The target is the phage DNA packaging protein Nu1, or possibly one domain of it.

Target sequence: MAGEKSSRARVTEENKFIFSTADTCDFFQVSRETLSNWEKKGAPKAGRGKWNIKTLMEWKFDGRHTDSPGVRKLKAEAALKEIKKEQEAIRLAVQEGKFISVEQVTRELTRKLANLKKSMLAMGHLVASNLASLDMEAAEIAKAEVDKRVKEALTEMAEGRLYRGRTKKKEK

Starting binder: SPFSLIRRILEAIEIVGDEDAEANREIREIIEFLLENLEVFAGGDPRARAALEKLLERVKENERRAQ

Co-folded model of the target and the binder:
């Protein structure tokens, strides 16, 4: 293992941070696909098939390795301030939590009702499919009636869902 | 997006490191707040919970090493 790629790392004194794509993948222990994705996200590249490991590390870690202790402390304080600002927005949302709570319940019910709707709309086809080998005309009549009844039920349910969503006396 | 805040918290943990016990404590308290209010913050998303729990373990370790 060591003998097959040691000579590739023999770089000039000025280029000791310039690695090939293969050596860069080995250094970071990532696939070529992952390194290509980093490039698409803005990772610096030193040229075709050439990567400066130092600048790539700085990009990956936002240059934290080159910052002085004082600069790192200022960056930490700024990062904390931003996180606290977002925490306060969430704290306010918690106080108004009925929006999010209602939204979550609505989303779950909507998903369940969508699945039920799909199943109900499929009934006409299933009935017709089961009857087609016996009497295709009867299968078509049965499908039309089932589809009609399903659509009527779904329309009534949508109107009830609208009124149910406004109900205030419904205990939880 | 809840994951944008989670990534910012990860970045803050990396910037703060394990030398500042008070900063790590503040981050820990923010993570605990988000976990307690996961329904509001992220709709109860289990991926967000898992990510926050991993960050919580990391910041607790940093806090221990700083003190």
């Amino acid at each position: 293992m060591a003998g097959e790629k040691s000579s590739r790392a023999r770089v000039t004194e000025e280029n000791k941070f310039i690695f090939s794509t293969a050596d860069t993948c080995d250094f970071f222990q990532v696939s070529r696909e992952t390194l290509s994705n980093w490039e698409k996200k803005g990772a610096p590249k030193a040229g075709r098939g050439k990567w400066n490991i130092k600048t790539l590390m700085e990009w990956k870690f936002d240059g934290r390795h080159t910052d002085s202790p004082g600069v790192r402390k200022l960056k930490a304080e700024a990062a904390l301030k931003e996180i606290k600002k977002e925490q306060e927005a969430i704290r306010l949302a918690v106080q108004e939590g009925k929006f999010i709570s209602v939204e979550q319940v609505t989303r779950e019910l909507t998903r369940k009702l969508a699945n039920l709707k799909k199943s109900m709309l499929a009934m006409g086809h299933l009935v017709a499919s089961n009857l087609a080998s016996l009497d295709m005309e009867a299968a078509e009549i049965a499908k039309a009636e089932v589809d009609k009844r399903v659509k009527e039920a779904l329309t009534e349910m949508a109107e009830g869902r609208l009124y149910r969503g406004r109900t205030k006396k419904k205990e939880k | 997006s809840p994951f944008s805040l989670i990534r910012r918290i990860l970045e803050a943990i990396e910037i703060v490191g394990d030398e500042d016990a008070e900063a790590n404590r503040e981050i820990r308290e923010i993570i605990e707040f988000l976990l307690e209010n996961l329904e509001v913050f992220a709709g109860g998303d289990p991926r967000a919970r898992a990510a926050l729990e991993k960050l919580l373990e990391r910041v607790k370790e940093n806090e221990r090493r700083a003190q």

The structures and the changes in binding all come from computed predictions of each variant's interface, and none is measured.

We begin with two binder mutations, L to Q at position 5 and F to Y at position 33. In silico, affinity declines relative to the starting design, our incumbent. There, L5 lies against the target's E86, and F33 against its Q87, I90 and R91. Both mutations add polarity, which may spoil that packing, but the variant cannot be placed reliably on the target.

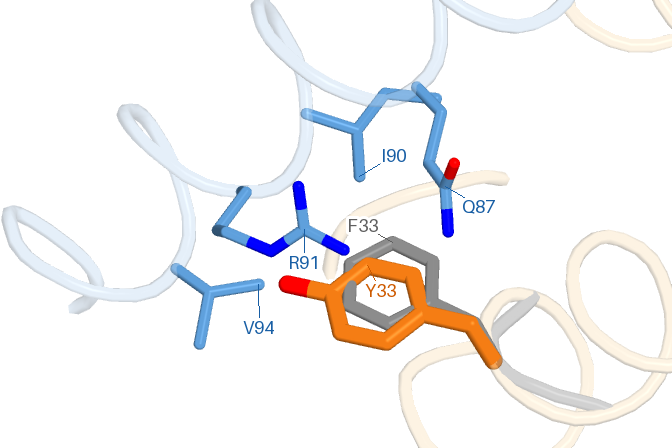
F to Y at position 33, overlaid on the earlier pose, with the old side chain gray, the new one orange, and target residues Q87, I90, R91 and V94 blue. These views use one predicted model apiece and draw its polar contacts as dashes; the text goes by what most predictions agree on, which may be fewer bonds.

With I to W at position 30, N to L at position 37 and G to S at position 44 introduced, predicted affinity falls. In the incumbent, I30 meets the target's I83 and Q87, and N37 its V94, while G44 has no regular partner. Tryptophan may be too bulky here, though we have no trustworthy complex to check.

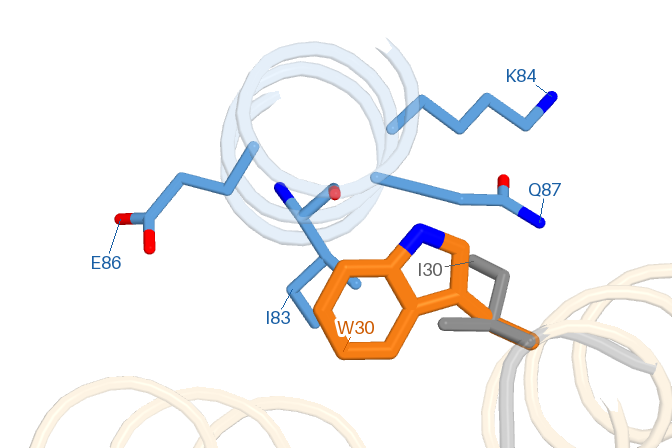
I to W at position 30, overlaid on the earlier pose beside target residues I83, K84, E86 and Q87.

Swap I to A at position 30 and E to I at position 39, and we get a weaker predicted binder. Its placement is again uncertain. Since the binder's E39 has no lasting contact to lose, one plausible reading is that alanine is too short to cover the target's I83 and Q87.

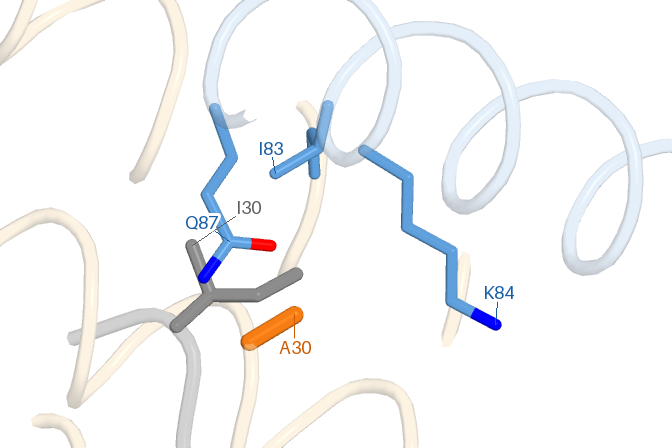
I to A at position 30, overlaid on the earlier pose beside target residues I83, K84 and Q87.

For R to D at position 8, E to F at position 11 and E to Y at position 39, the prediction flags a possible affinity loss. The incumbent's R8 forms a salt bridge with the target's E86, so aspartate could turn attraction into repulsion. No dependable bound structure emerges to support that inference.

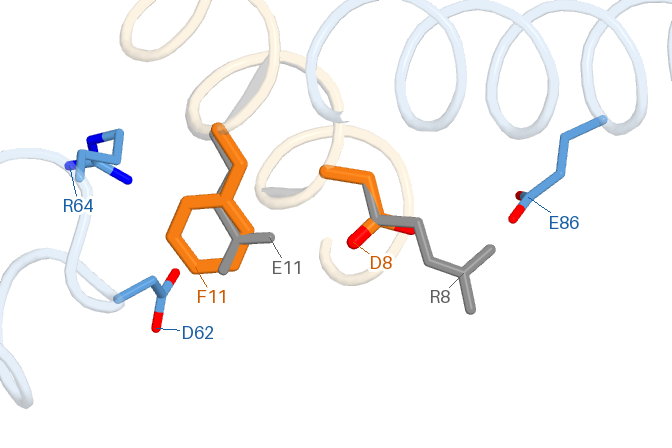
R to D at position 8 and E to F at position 11, overlaid on the earlier pose near target residues D62, R64 and E86.

Next come L to F at position 10 and A to L at position 23. Computed affinity improves over the incumbent. Position 10, previously without a steady partner, now reaches the target's M57. Position 23 goes from grazing the target's L80 to resting on its E77, and the binder's E19 gains a salt bridge to the target's R72. The larger hydrophobic side chains seem to close gaps, and we carry both forward.

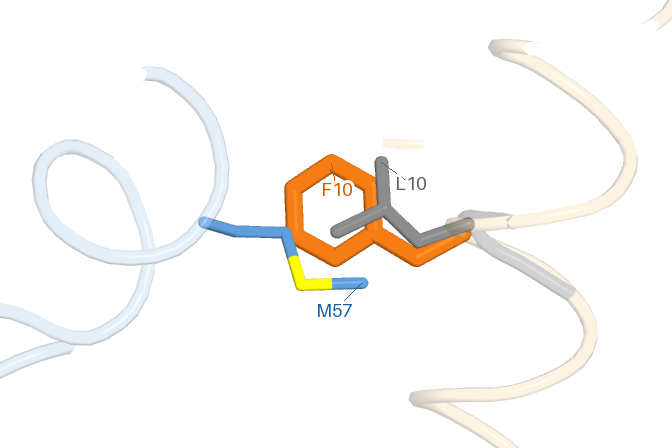
L to F at position 10 beside the target's M57, with the old binder overlaid on the new pose.

With F to Y at position 33 and R to T at position 47 in place, modelled affinity drops. Y33 keeps the target's Q87 and R91 but loses its I90. The incumbent's R47 leans on the target's F19 and pairs with its D23, whereas the short, neutral threonine only brushes D23. Either loss could matter.

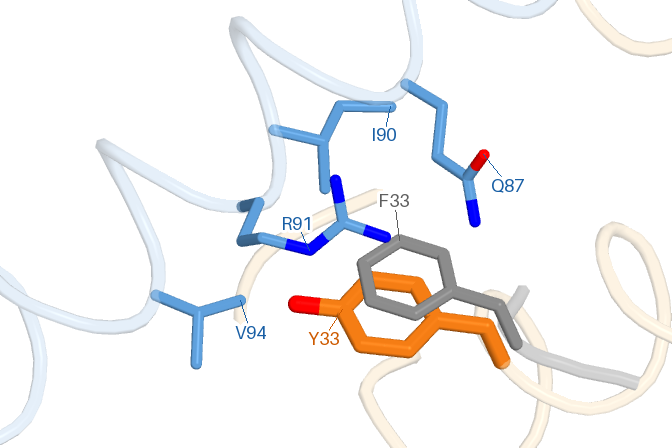
F to Y at position 33, with target residues Q87, I90, R91 and V94.

Change E to I at position 26, I to F at position 27 and F to R at position 41, and the binder is predicted to end up weaker. Position 26 trades a salt bridge with the target's K84 for packing on its L80, which position 27 touches before and after. Position 41 shifts from the target's I90 to its V94. Breaking a charge pair and putting a charge beside hydrophobic residues are both plausible costs.

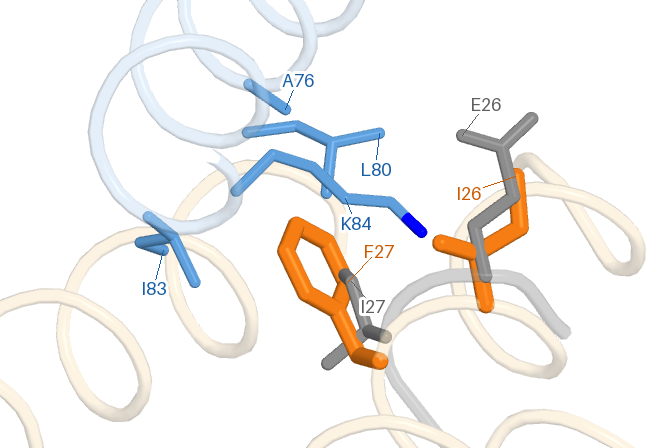
E to I at position 26 and I to F at position 27, with target residues A76, L80, I83 and K84.

On I to L at position 15 and A to I at position 51, the prediction flags a possible affinity gain, and a large one. L15 keeps isoleucine's contacts with the target's R72, K75 and A76, adding a backbone hydrogen bond to R72. Where A51 hardly reaches the target's F17, I51 nestles against its F17, F27 and M57. Filling that hydrophobic patch is an appealing explanation, although we cannot separate the two mutations. Both join the incumbent.

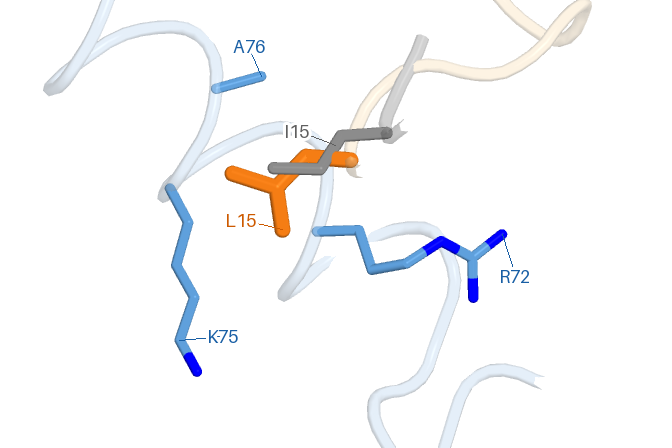
I to L at position 15, with target residues R72, K75 and A76.

Now take L to P at position 15, F to W at position 41 and K to F at position 54. In silico, this variant's affinity improves on the incumbent's. P15 retains the backbone hydrogen bond to the target's R72 but lets go of its K75 and A76, while W41 stays on its I90. F54 gives up lysine's salt bridge to the target's E58, still lies against its K54, M57 and E58, and adds its F17 and F61. That aromatic packing may outweigh the losses. All three mutations go forward.

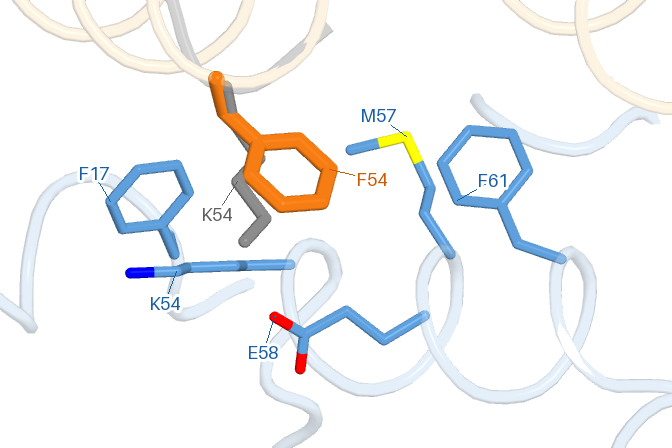
K to F at binder position 54, with target residues F17, K54, M57, E58 and F61.

With V to D at position 16 and L to Y at position 55 introduced, predicted affinity falls sharply. Position 16 goes from skimming the target's R72, K73 and A76 to hydrogen bonding with its H65. Y55 keeps the target's M57 but loses its F61, as does the binder's E14. New polar contacts appear elsewhere too, but apparently cannot make up for the disturbed packing.

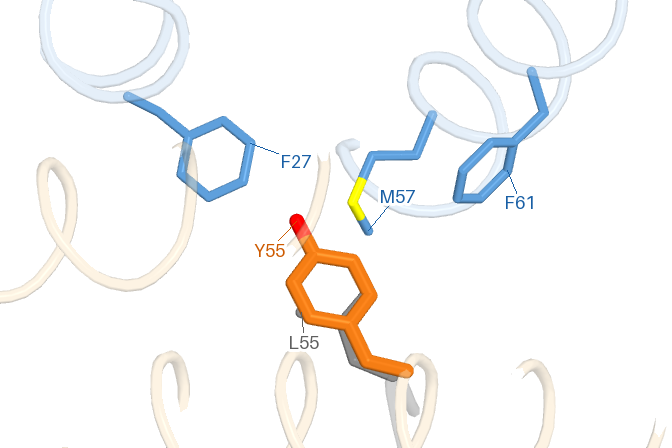
L to Y at position 55, with target residues F27, M57 and F61.

Swap R to W at position 8 and E to S at position 14, and the expected result is a weaker binder. W8 adds contact with the target's A79 but cannot form the salt bridge to its E86. S14 loses glutamate's hold on the target's K60 and F61. The binder's P15 and E19 also lose their polar links to the target's R72, so the cost may extend beyond the mutated sites.

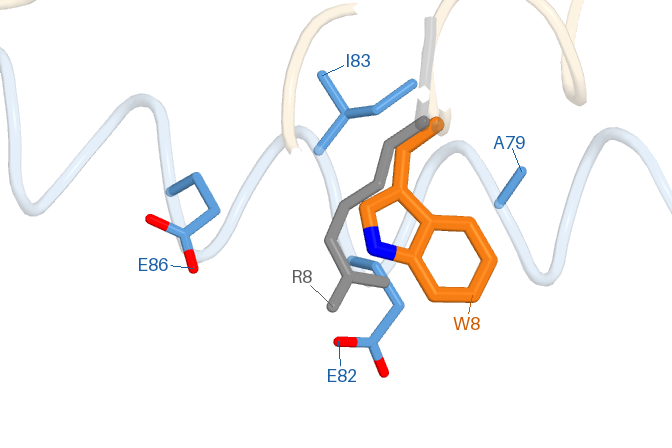
R to W at position 8, with target residues A79, E82, I83 and E86.

For F to L at position 10, E to D at position 19 and L to V at position 55, the prediction flags a possible large loss of affinity. D19 preserves the salt bridge to the target's R72. L10 keeps the target's M57 and F61 but exchanges its F28 and K60 for F27, and V55 no longer reaches M57 or F61. The smaller side chains probably leave this hydrophobic surface underfilled.

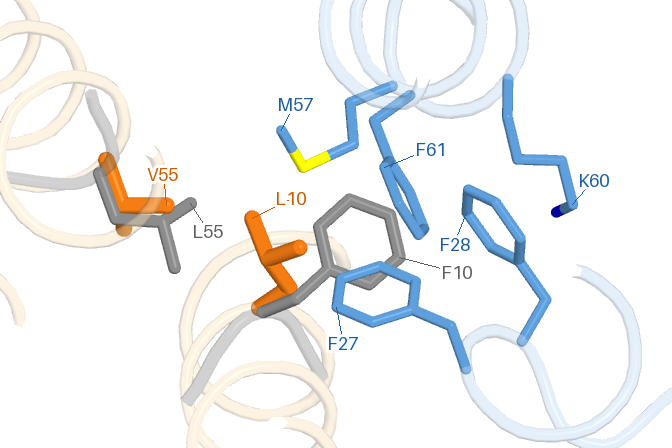
F to L at position 10 and L to V at position 55, with target residues F27, F28, M57, K60 and F61.

Consider L to H at position 5 and F to Y at position 54. Computed affinity declines steeply relative to the incumbent. H5 keeps leucine's partners, adding the target's I90 and a hydrogen bond to its Q87, but the binder's R8 loses its salt bridge. Y54 hydrogen bonds to the target's E58 and comes off its M57 and F61. Again, new hydrogen bonds seem a poor exchange for hydrophobic packing.

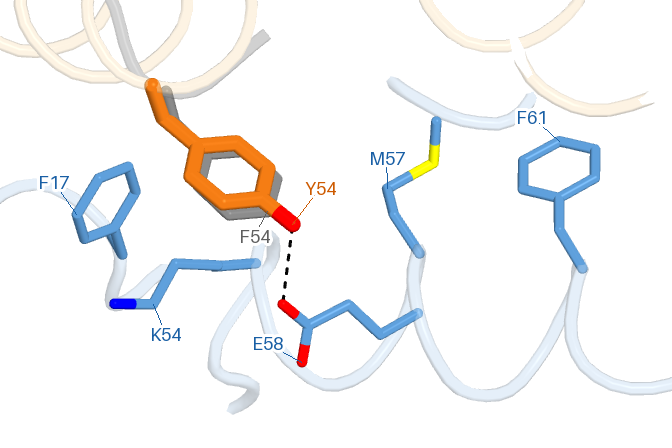
F to Y at binder position 54, with target residues F17, K54, M57, E58 and F61.

With E to K at position 19, R to K at position 47 and L to R at position 55, modelled affinity drops a long way. The charge reversal at 19 removes the salt bridge to the target's R72, and R55 abandons its M57 and F61, a surface ill suited to a charge. The change at 47 looks milder: it keeps the target's F19, loses its K16 and hydrogen bonds to the backbone of its I18.

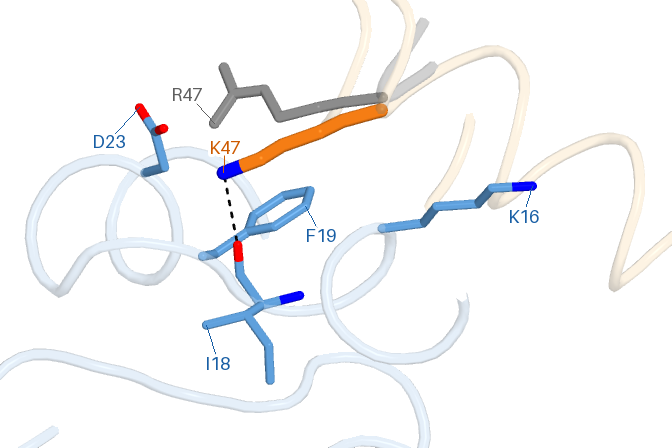
R to K at position 47, with target residues K16, I18, F19 and D23.

Change F to Y at position 3, I to L at position 30 and F to Q at position 33, and the variant is predicted to bind much like the incumbent, which stays. Y3 keeps the target's F19 and F27. L30 adds the target's L80 and K84 to its I83 and Q87, while Q33 leaves its I90 and R91 and hydrogen bonds to Q87. Gains and losses may simply cancel.

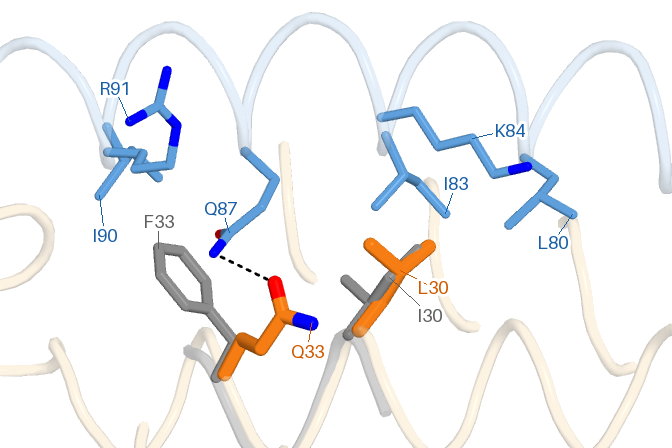
I to L at position 30 and F to Q at position 33, with target residues L80, I83, K84, Q87, I90 and R91.

On I to L at position 9, E to N at position 14 and N to M at position 37, the prediction flags a possible affinity loss. Positions 9 and 37 keep their respective target partners, I83 and V94. N14, however, leaves the target's K60 and F61 and only grazes its R72, which loses its polar links to the binder's P15 and E19. This echoes the serine variant and casts suspicion on position 14.

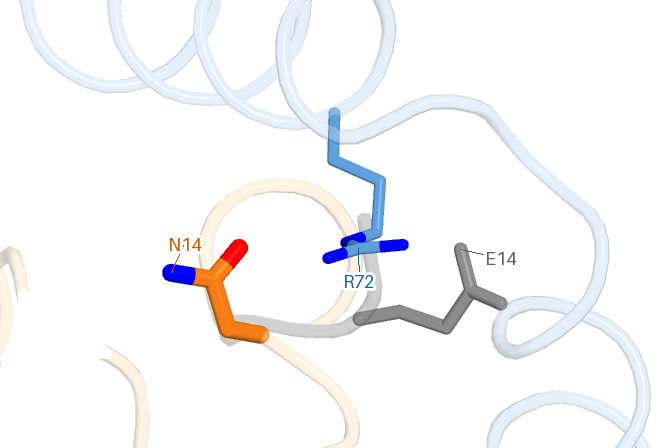
E to N at position 14 near the target's R72, with the old binder overlaid on the new pose.

We turn to R to K at position 8, P to D at position 15 and I to Y at position 30. In silico, affinity slips below the incumbent's. K8 keeps the salt bridge to the target's E86 but loses arginine's packing on its E82 and I83. D15 keeps the backbone hydrogen bond to the target's R72 and now lies on its K75 and A76, while Y30 retains isoleucine's partners. The binder's L5 and L55 each lose some packing too, so the contacts single out no cause.

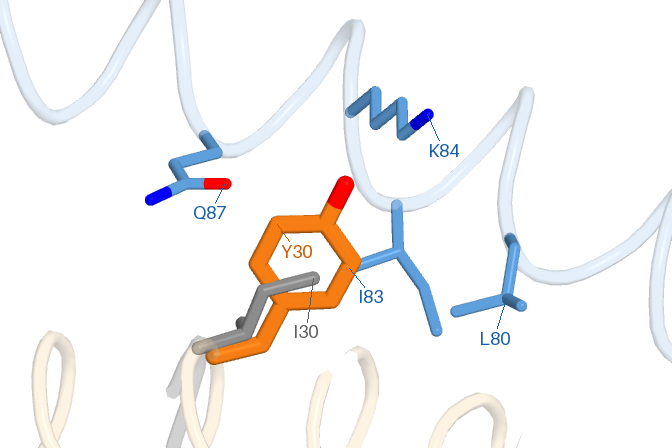
I to Y at position 30, with target residues L80, I83, K84 and Q87.

With R to S at position 7, R to K at position 8 and R to E at position 58 introduced, predicted affinity holds steady, and the incumbent remains. S7 still hydrogen bonds to the backbone of the target's F27, though it loses its F28 and Q29. K8 keeps only the target's I83, and binder position 58 stays on the target's F61 despite the charge reversal. The salt bridge to the target's E86 thus appears dispensable in this combination.

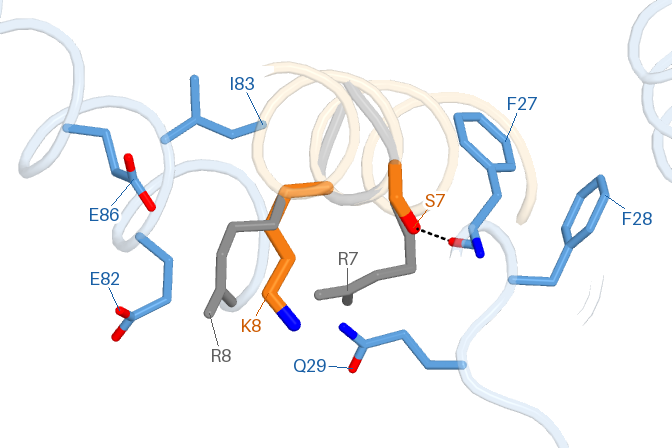
R to S at position 7 and R to K at position 8, with target residues F27, F28, Q29, E82, I83 and E86.

The best design overall carries L to F at position 10, I to P at position 15 by way of leucine, A to L at position 23, F to W at position 41, A to I at position 51 and K to F at position 54. It is predicted to bind far better than the start, with a confidently modelled interface.

Its sequence: SPFSLIRRIFEAIEPVGDEDAELNREIREIIEFLLENLEVWAGGDPRARAILEFLLERVKENERRAQ

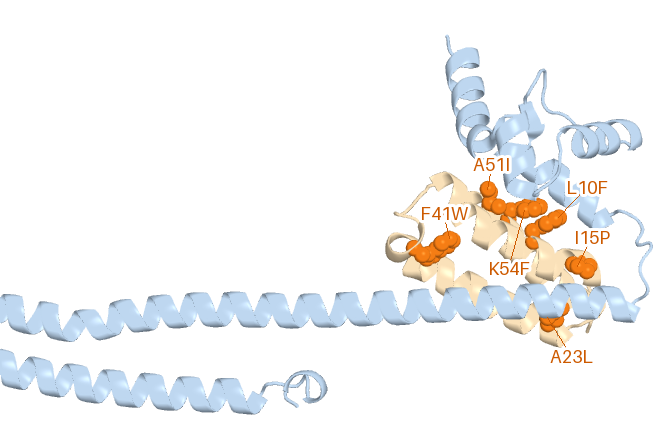
The whole final complex, with the target pale blue, the binder pale orange and the side chains that differ from the start as orange spheres.

So what does this target want? Because the mutations come in groups, the preferences at single positions are inferences. Above all, the predictions favor hydrophobic cover for the target's F17, F27, F28, M57 and F61. The binder supplies it with phenylalanine at 10 and 54, isoleucine at 51, leucine at 55 and an aromatic ring at 3. Along the target's helix from L80 to V94, they favor aliphatic side chains at binder positions 5, 9, 23 and 30 and an aromatic one at 41. Position 33 takes phenylalanine, or glutamine in a variant that also has leucine at 30.

Around this packing, the predictions favor an acid at binder position 19 and a backbone hydrogen bond from 15, both directed at the target's R72. They also favor keeping glutamate at 14 against the target's K60 and F61, glutamate at 26 opposite its K84, and arginine at 47 on its F19. Binder position 8 suits arginine, with lysine tolerated in one combination.

What they disfavor in the binder is alanine or a large ring at 30, tyrosine at 33 or 54, a polar residue at 5, a shorter side chain at 14, and reversed charges at 8 or 19. Be especially wary of replacing leucine at 55: the variants with tyrosine, valine or arginine there all lose that position's contact with the target's F61, and all are predicted to bind far more weakly.